# Mutating a nanobody against a Halomonas sterol carrier protein

How does a binder cover a greasy surface without leaving the polar groups within it unpaired? The site on this target, an SCP-2 family sterol carrier protein from Halomonas (possibly one domain of it), poses that problem. Methionine, phenylalanine and valine side chains lie on helices among threonines, beside a short strand and loops bearing asparagines. The binder is a 120-residue nanobody.

Target sequence: MTPSTLDKLQTRFDAQAASGMDEVFQFHFSDANSHYLVVKDGSLAVEEGEHDAPSVTLKMSTDTLKGVMNGEINGMTAFMTGKLKATGNVMLATKLGSLFPVG

Starting nanobody: QVQLQESGGGLVQAGGSLRLSCAASGSSGRYLGTGWYRQAPGKQRELLASIDSGGPTDYADSVKDRFTISRDNAKNTVYLQINSLKPEDTAVYYCNSVYITKRGNPEKYWGQGTQVTVSS

Predicted complex (target, then binder):
Amino acid sequence: MTPSTLDKLQTRFDAQAASGMDEVFQFHFSDANSHYLVVKDGSLAVEEGEHDAPSVTLKMSTDTLKGVMNGEINGMTAFMTGKLKATGNVMLATKLGSLFPVG
Amino acid sequence: QVQLQESGGGLVQAGGSLRLSCAASGSSGRYLGTGWYRQAPGKQRELLASIDSGGPTDYADSVKDRFTISRDNAKNTVYLQINSLKPEDTAVYYCNSVYITKRGNPEKYWGQGTQVTVSS
């Protein structure tokens, strides 16, 4: 099952903010199937499952993802409080707000 | 290994202000962000403010009109300006900074804490 928040990411995606990127964001949800995002040269692909070599892996609930995407939860605060865990190139997690602006 | 040193605490009258500092030393990876916390006697430690390496900040509702977090990148120091202090702000204040190692793993570092005591 694909979380509905991830299914809507294409409409929120800022292709200009993704210019020059070639990154894979792996999501492990506590309450849904894993998904990953392929962000490459201003394009976004959303796929269910596990990528073989993600740039960063993010663990959270789907409610936490929704809160971060809606601007209701600050991503650094979520990390500091343990609602979001990150491994790999964790600097990429700080870019999610610019890639998917509230708006 | 990163070491954090808080300073700037002390005794202050209600309505007063302090500026807390969290100075980082030691060779380590790339800085990711800092959170300021406090813990009063008998209470759980609570996150008050955060700042990430890119600049964005966030605040707990209880303090967002009175506290300001900032960073001096050149000095590797994060500040918490705490204004309009009330007796209920009495606590030990801690900073927690996150650095990523060369291998990409996040590491959290805590300071020893600085006491803030607000008298009525």

All structures and binding changes here are computed by a predictive model, and none is measured. Residues are numbered sequentially along each chain, without an antibody numbering scheme.

At the start, the binder's CDR1 rests Arg30 and Leu32 on target Met91. In CDR2, Ser50 and Asp58 hydrogen-bond to target Thr77, while Asp52 lies against target Met76. CDR3 spreads Val98, Ile100, Pro106 and Lys108 over the target's Phe79, Met80, Val90 and Met91. Framework Tyr37 hydrogen-bonds to the backbone of target Met80.

Each design mutates the parent sequence, meaning the best nanobody so far, and is compared with it.

## L32I + T34H + S53V + D58H

Versus the parent sequence, L32I + T34H + S53V + D58H is predicted to bind far worse. No reliable binding pose emerges, so only the old contacts can be read. Leu32 lies on target Met91, and Asp58 touches target Asn74 while bonding to Thr77; Thr34 and Ser53 contribute little contact. Disturbing either of the first two could be costly, but the effects cannot be separated here. The mutations are dropped.

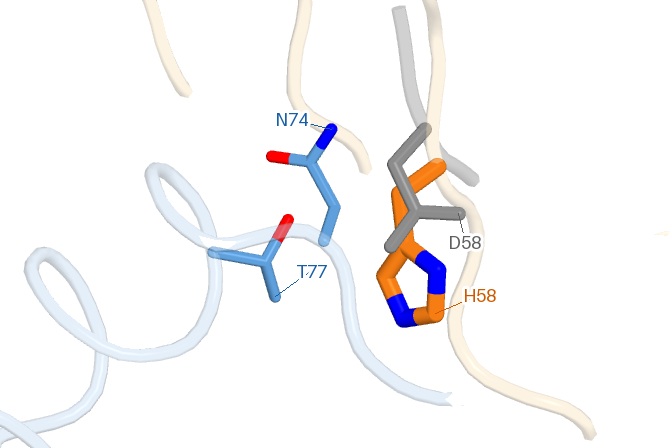
D58H beside target Asn74 and Thr77, with the old side chain gray, the new one orange and target residues blue. These views use one predicted model apiece and draw its polar contacts as dashes; the text goes by what most predictions agree on, which may be fewer bonds.

## Y31F + D52L + N96R + I100W

The binder with Y31F + D52L + N96R + I100W is a much weaker predicted hit than the parent, and the model cannot place it with confidence. In the parent, Ile100 sits against target Val90 and Met91, Asp52 meets target Met76, Asn96 grazes target Met80, and Tyr31 has no consistent partner. A bulky tryptophan, or an arginine near the methionine, may be hard to accommodate. None is kept.

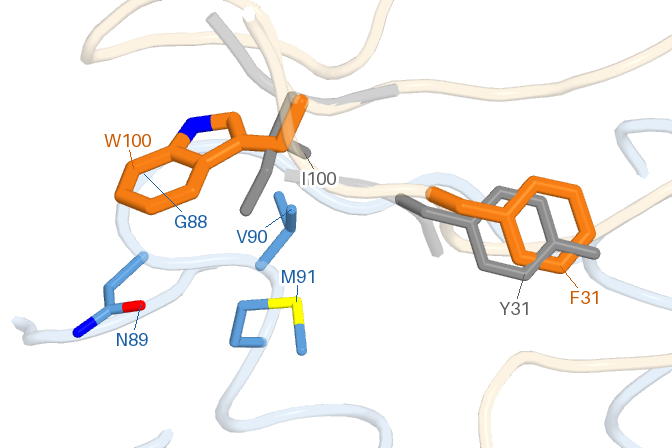
I100W and Y31F with target Gly88, Asn89, Val90 and Met91.

## D58H

For the D58H variant, we would expect weaker binding than the parent's. Its pose is uncertain, but this time the cost belongs to one mutation. The Asp58 carboxylate suits the hydroxyl of target Thr77, and a larger, mostly neutral imidazole probably cannot reproduce that hydrogen bond while fitting beside target Asn74. Asp58 stays.

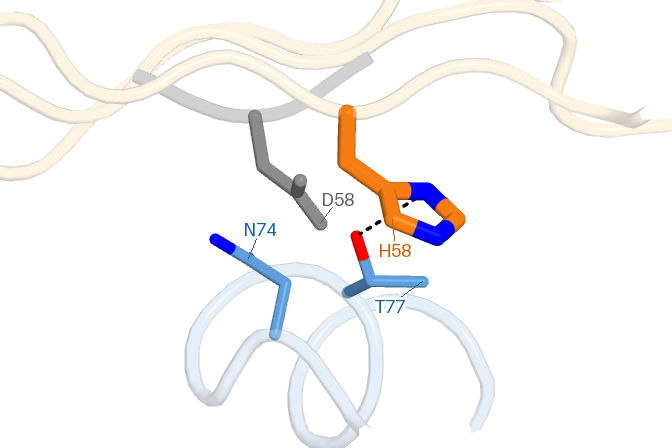
D58H next to target Asn74 and Thr77.

## G54Y + P56K

For the G54Y + P56K variant, the predicted affinity improves. Neither CDR2 position previously holds a steady contact. Tyr54 now lies against target Thr94 and hydrogen-bonds to it, a natural pairing because both side chains combine a hydroxyl with nonpolar surface. Lys56 only brushes target Asn74, and the binder's Leu32 gains contact with target Met76.

The contacts point toward the tyrosine, although replacing glycine and proline may also reshape the loop. Both mutations enter the parent sequence.

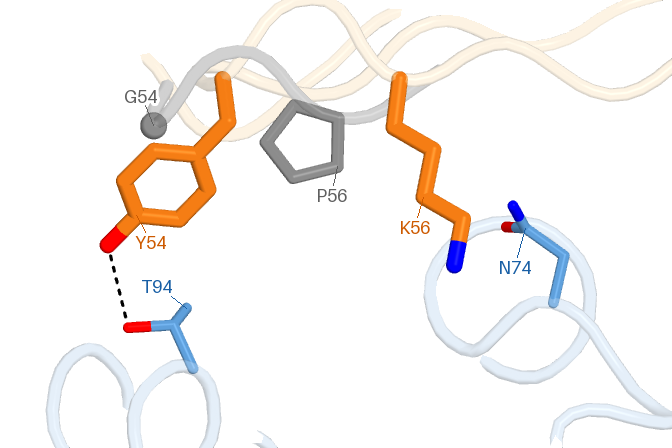
G54Y and P56K with target Asn74 and Thr94.

## S50R + D58F + I100V + N105V

Carrying S50R + D58F + I100V + N105V, the nanobody is probably a far weaker binder than the parent, and it has no dependable pose. The mutations replace both side chains that bond to target Thr77, along with Asn105, which here bonds to the backbone of target Gly88. Valine also offers target Val90 and Met91 less surface than Ile100 does. The combined loss of polar partners is a plausible cause, and the parent is retained.

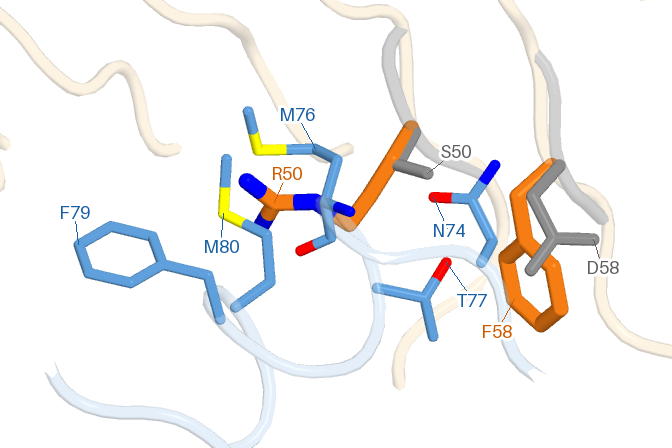
S50R and D58F, overlaid on the parent's pose, near target Asn74, Met76, Thr77, Phe79 and Met80.

## I51L

Of the parent sequence and the I51L variant, neither is predicted to be the better binder. Isoleucine and leucine alike only skim target Met76, so moving the side chain's branch point appears to change little at the interface. Ile51 remains.

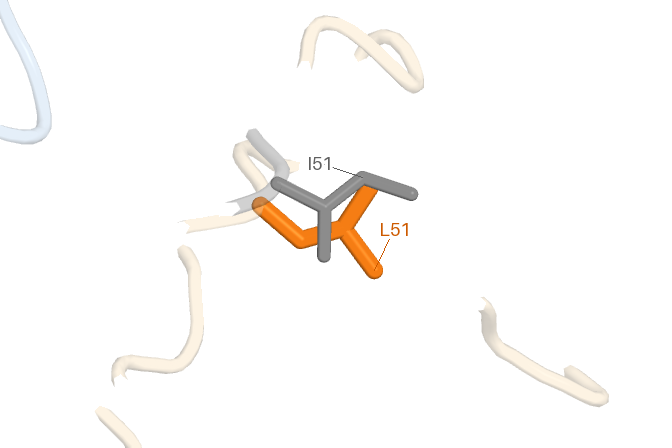
I51L, with no target residue near enough to be drawn.

## G33Y

Versus the parent sequence, G33Y is predicted to bind far worse. Gly33 in CDR1 makes only slight contact with target Met76 and Met80, and the variant yields no trustworthy pose. Slight contact need not mean spare room: glycine may be what lets these methionines approach the binder's backbone, where a tyrosine ring would obstruct them. The glycine is kept.

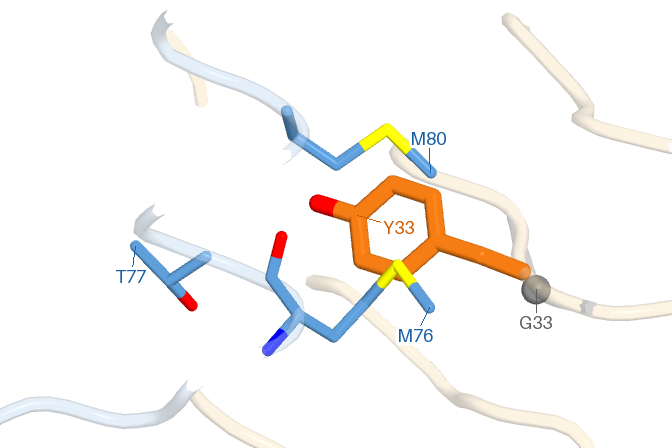
G33Y, overlaid on the parent's pose, with target Met76, Thr77 and Met80.

## G33K + V98K

The binder with G33K + V98K is a much weaker predicted hit, again without a settled pose. Val98 normally presses on target Phe79 and Met80, close to the methionines that Gly33 faces. Lysines here would bring length and positive charge to a nonpolar patch, where shedding water is expensive. Either could be responsible, and both are discarded.

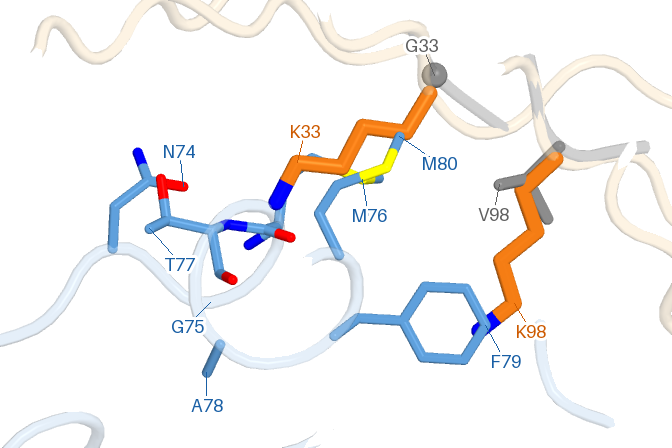
V98K and G33K, overlaid on the parent's pose, along target residues Asn74 to Met80.

## T34E + Y54Q + D58Q + V98G

For T34E + Y54Q + D58Q + V98G, we would expect much weaker binding than the parent's. The model finds no convincing complex. The design gives up the Tyr54 ring on target Thr94, the Asp58 carboxylate at target Thr77 and the Val98 side chain on target Phe79 and Met80. It also puts an acid where Thr34 grazes that methionine. With so much altered, no single cause stands out, and the parent is unchanged.

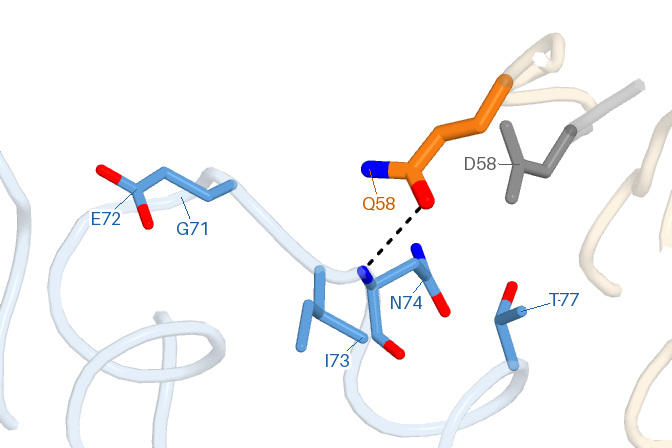
D58Q with target Gly71, Glu72, Ile73, Asn74 and Thr77.

## G33W

For the G33W variant, the predicted affinity declines sharply and the pose becomes unreliable. Tryptophan is often a good partner for methionine, yet it brings no benefit where Gly33 faces target Met76 and Met80. As with tyrosine, lack of space probably outweighs compatible chemistry. Gly33 stays.

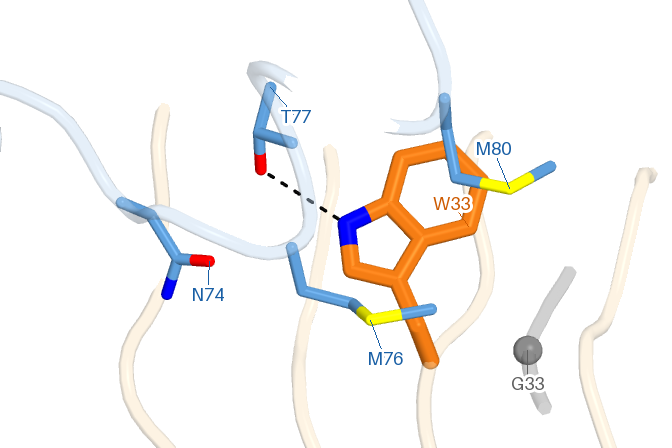
G33W near target Asn74, Met76, Thr77 and Met80.

## G104R

Carrying G104R, the nanobody is probably no different a binder from the parent. Gly104 in CDR3 lightly touches target Gly88, Asn89 and Val90. Arginine rests more fully on target Gly88, but the binder's Leu32 loses its contact with target Met76. This position seems to have room for a long side chain without profiting from it, and the mutation is not adopted.

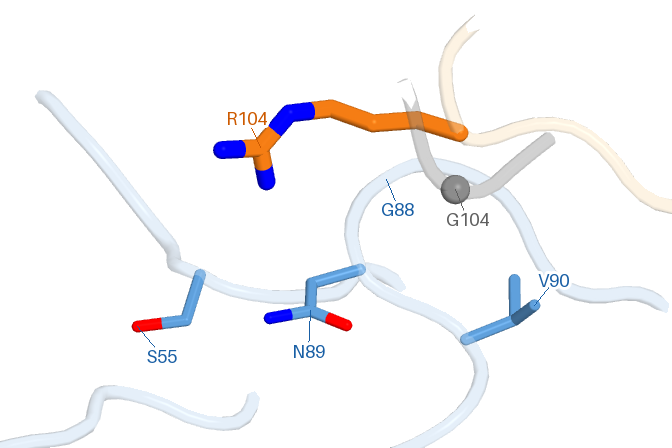
G104R with target Ser55, Gly88, Asn89 and Val90.

## L32F

Of the parent sequence and the L32F variant, the better predicted binder is the variant. Leu32 in the parent leans on target Met76. Phe32 keeps that contact and also reaches the target's Phe79, Val90, Met91 and Thr94, while framework Leu47 gains contact with target Thr81.

The broad, flat ring appears to fill a hydrophobic hollow that leucine only partly occupies. Because the mutation is made alone, the gain can be assigned to it. Phe32 joins the parent sequence.

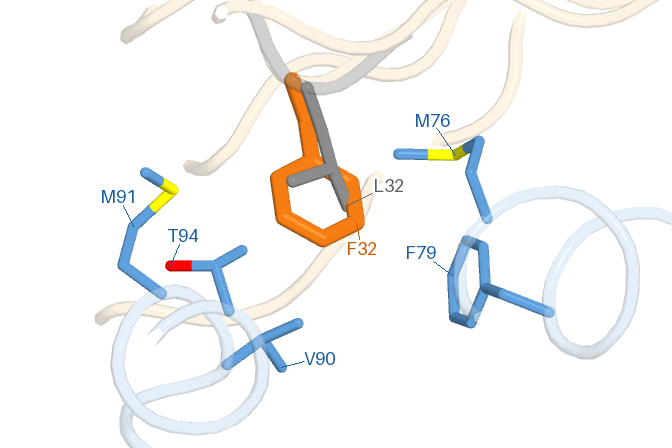
L32F among target Met76, Phe79, Val90, Met91 and Thr94.

## R30T + I100H + N105G + K108H

Versus the parent sequence, R30T + I100H + N105G + K108H is predicted to bind better. His100 preserves isoleucine's contacts with target Val90 and Met91, and adds packing and a hydrogen bond with target Asn89. Its polar ring suits this boundary between nonpolar helix and polar loop. Asn105 by now only grazes target Gly88, whereas Gly105 pairs with it backbone to backbone.

Thr30 and His108 keep their predecessors' contacts, on target Met91 and Phe79 respectively, with less charge near those nonpolar groups. The binder's Pro106 also reaches target Ala86, and Tyr54 regains its bond to target Thr94. All four mutations are carried forward and share the credit.

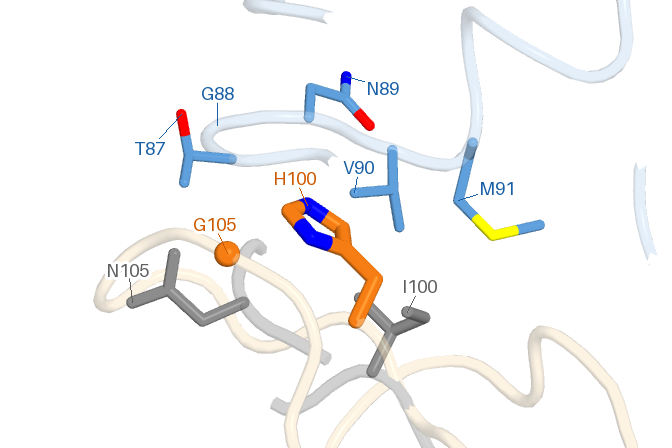
I100H and N105G along target residues Thr87 to Met91.

## S50N + N96G

The binder with S50N + N96G is a weaker predicted hit than the parent. Asn50 keeps serine's hydrogen bond to target Thr77 and adds contact with target Met76 and Met80, while Gly96 loses a faint touch on Met80.

Elsewhere, Tyr37 loses its bond to the backbone of target Met80, Asp52 leaves target Met76, and Tyr54 no longer bonds to target Thr94. The larger residue at position 50 may shift the binder, though Gly96 could also contribute. A local gain can come with wider losses, and neither mutation is kept.

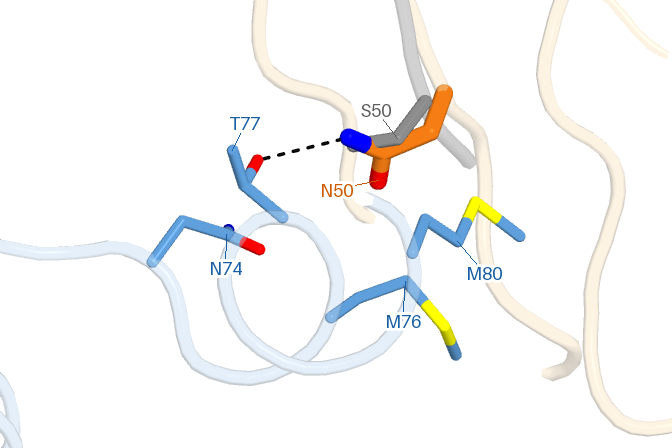
S50N with target Asn74, Met76, Thr77 and Met80.

## T57P

For the T57P variant, we would expect binding on par with the parent's. Both residues make only glancing contact with target Asn74. Proline restricts the backbone, but CDR2 apparently tolerates that here. Thr57 is retained.

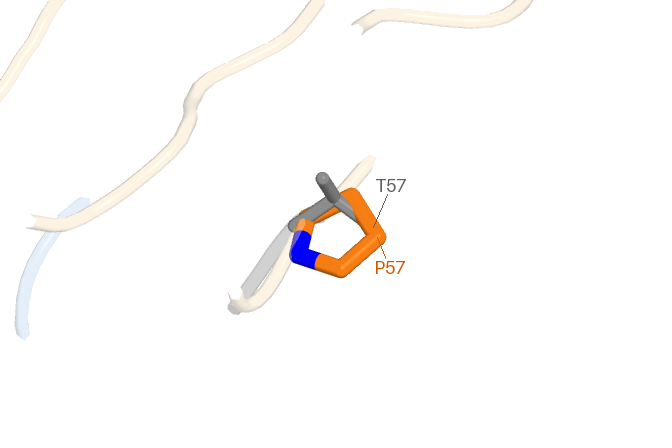
T57P, with no target residue close enough to appear.

## G33R

For the G33R variant, the predicted affinity falls steeply, and no credible pose remains. Arginine is more flexible than the aromatic residues tried here, but fares similarly where Gly33 faces target Met76 and Met80. What all these replacements share is bulk, which supports crowding as the cause, although small side chains are untested. The glycine stays.

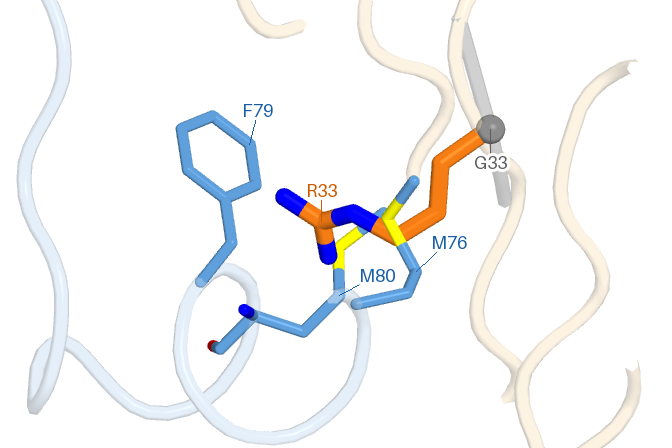
G33R, overlaid on the parent's pose, with target Met76, Phe79 and Met80.

## Y31F + Y54H + N96I + G105S

Carrying Y31F + Y54H + N96I + G105S, the nanobody is probably a weaker binder than the parent. His54 keeps both the packing and the hydrogen bond at target Thr94. Phe31 and Ile96 remain marginal, near target Met91 and Met80 respectively. Ser105 loses glycine's backbone bond to target Gly88, but the binder's Gly104 forms one instead. The contacts change too little to explain the decline, and the design is set aside.

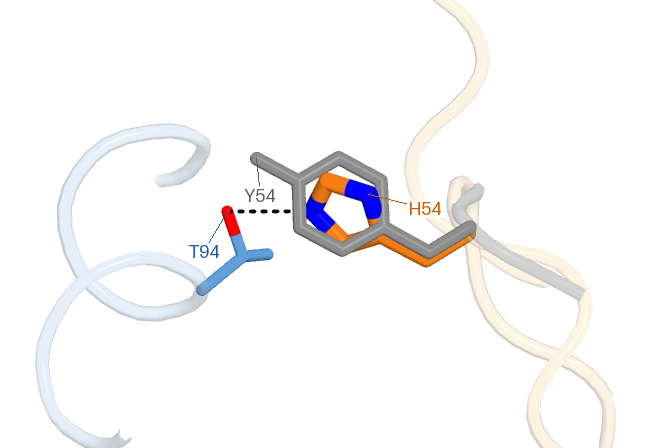
Y54H beside target Thr94.

## S50K + Y54A + H100K + P106G

Of the parent sequence and S50K + Y54A + H100K + P106G, the parent is by far the better predicted binder. The variant cannot be placed reliably. Lysines replace Ser50 and His100, the partners of target Thr77 and Asn89. Alanine removes the ring on target Thr94, and glycine removes the rigid proline covering target Phe79, Ala86 and Val90. Any of these could matter, and none is adopted.

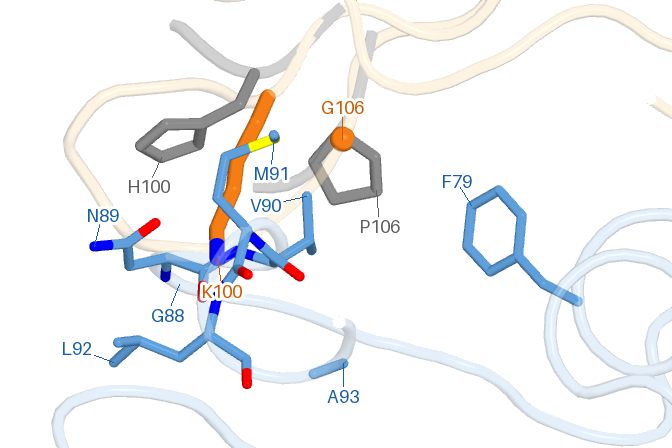
P106G and H100K, overlaid on the parent's pose, with target Phe79 and residues Gly88 to Ala93.

## The resulting nanobody

The best design overall carries R30T + L32F + G54Y + P56K + I100H + N105G + K108H. It is predicted to bind far better than the starting nanobody, and its modelled interface is confident.

Final sequence: QVQLQESGGGLVQAGGSLRLSCAASGSSGTYFGTGWYRQAPGKQRELLASIDSYGKTDYADSVKDRFTISRDNAKNTVYLQINSLKPEDTAVYYCNSVYHTKRGGPEHYWGQGTQVTVSS

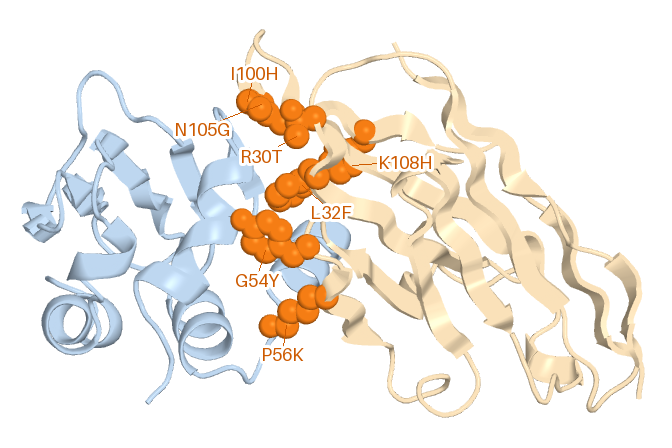
The whole final complex, with the target pale blue, the binder pale orange and side chains that differ from the start as orange spheres.

## What the target asks of a binder

The predictions favor close nonpolar packing over the target's Met76, Phe79, Met80, Val90 and Met91. The clearest single gain is phenylalanine at binder position 32, supported by Val98, Pro106 and framework Leu47, with Thr30 and His108 alongside. Next door, position 33 is best left as glycine.

Around this core, the predictions favor well-placed hydrogen-bonding partners: the short Ser50 and Asp58 for target Thr77, Tyr37 for the backbone of target Met80, Tyr54 for target Thr94, His100 for target Asn89, and the Gly105 backbone for target Gly88. The last three arrive in combined mutations, so their individual worth is less certain.

The predictions disfavor bulk at binder position 33 and histidine in place of Asp58. Less directly, they argue against larger residues at position 50 and lysine at positions 98 and 100. The mutations tried at the lightly engaged positions 51, 57 and 104 make little predicted difference.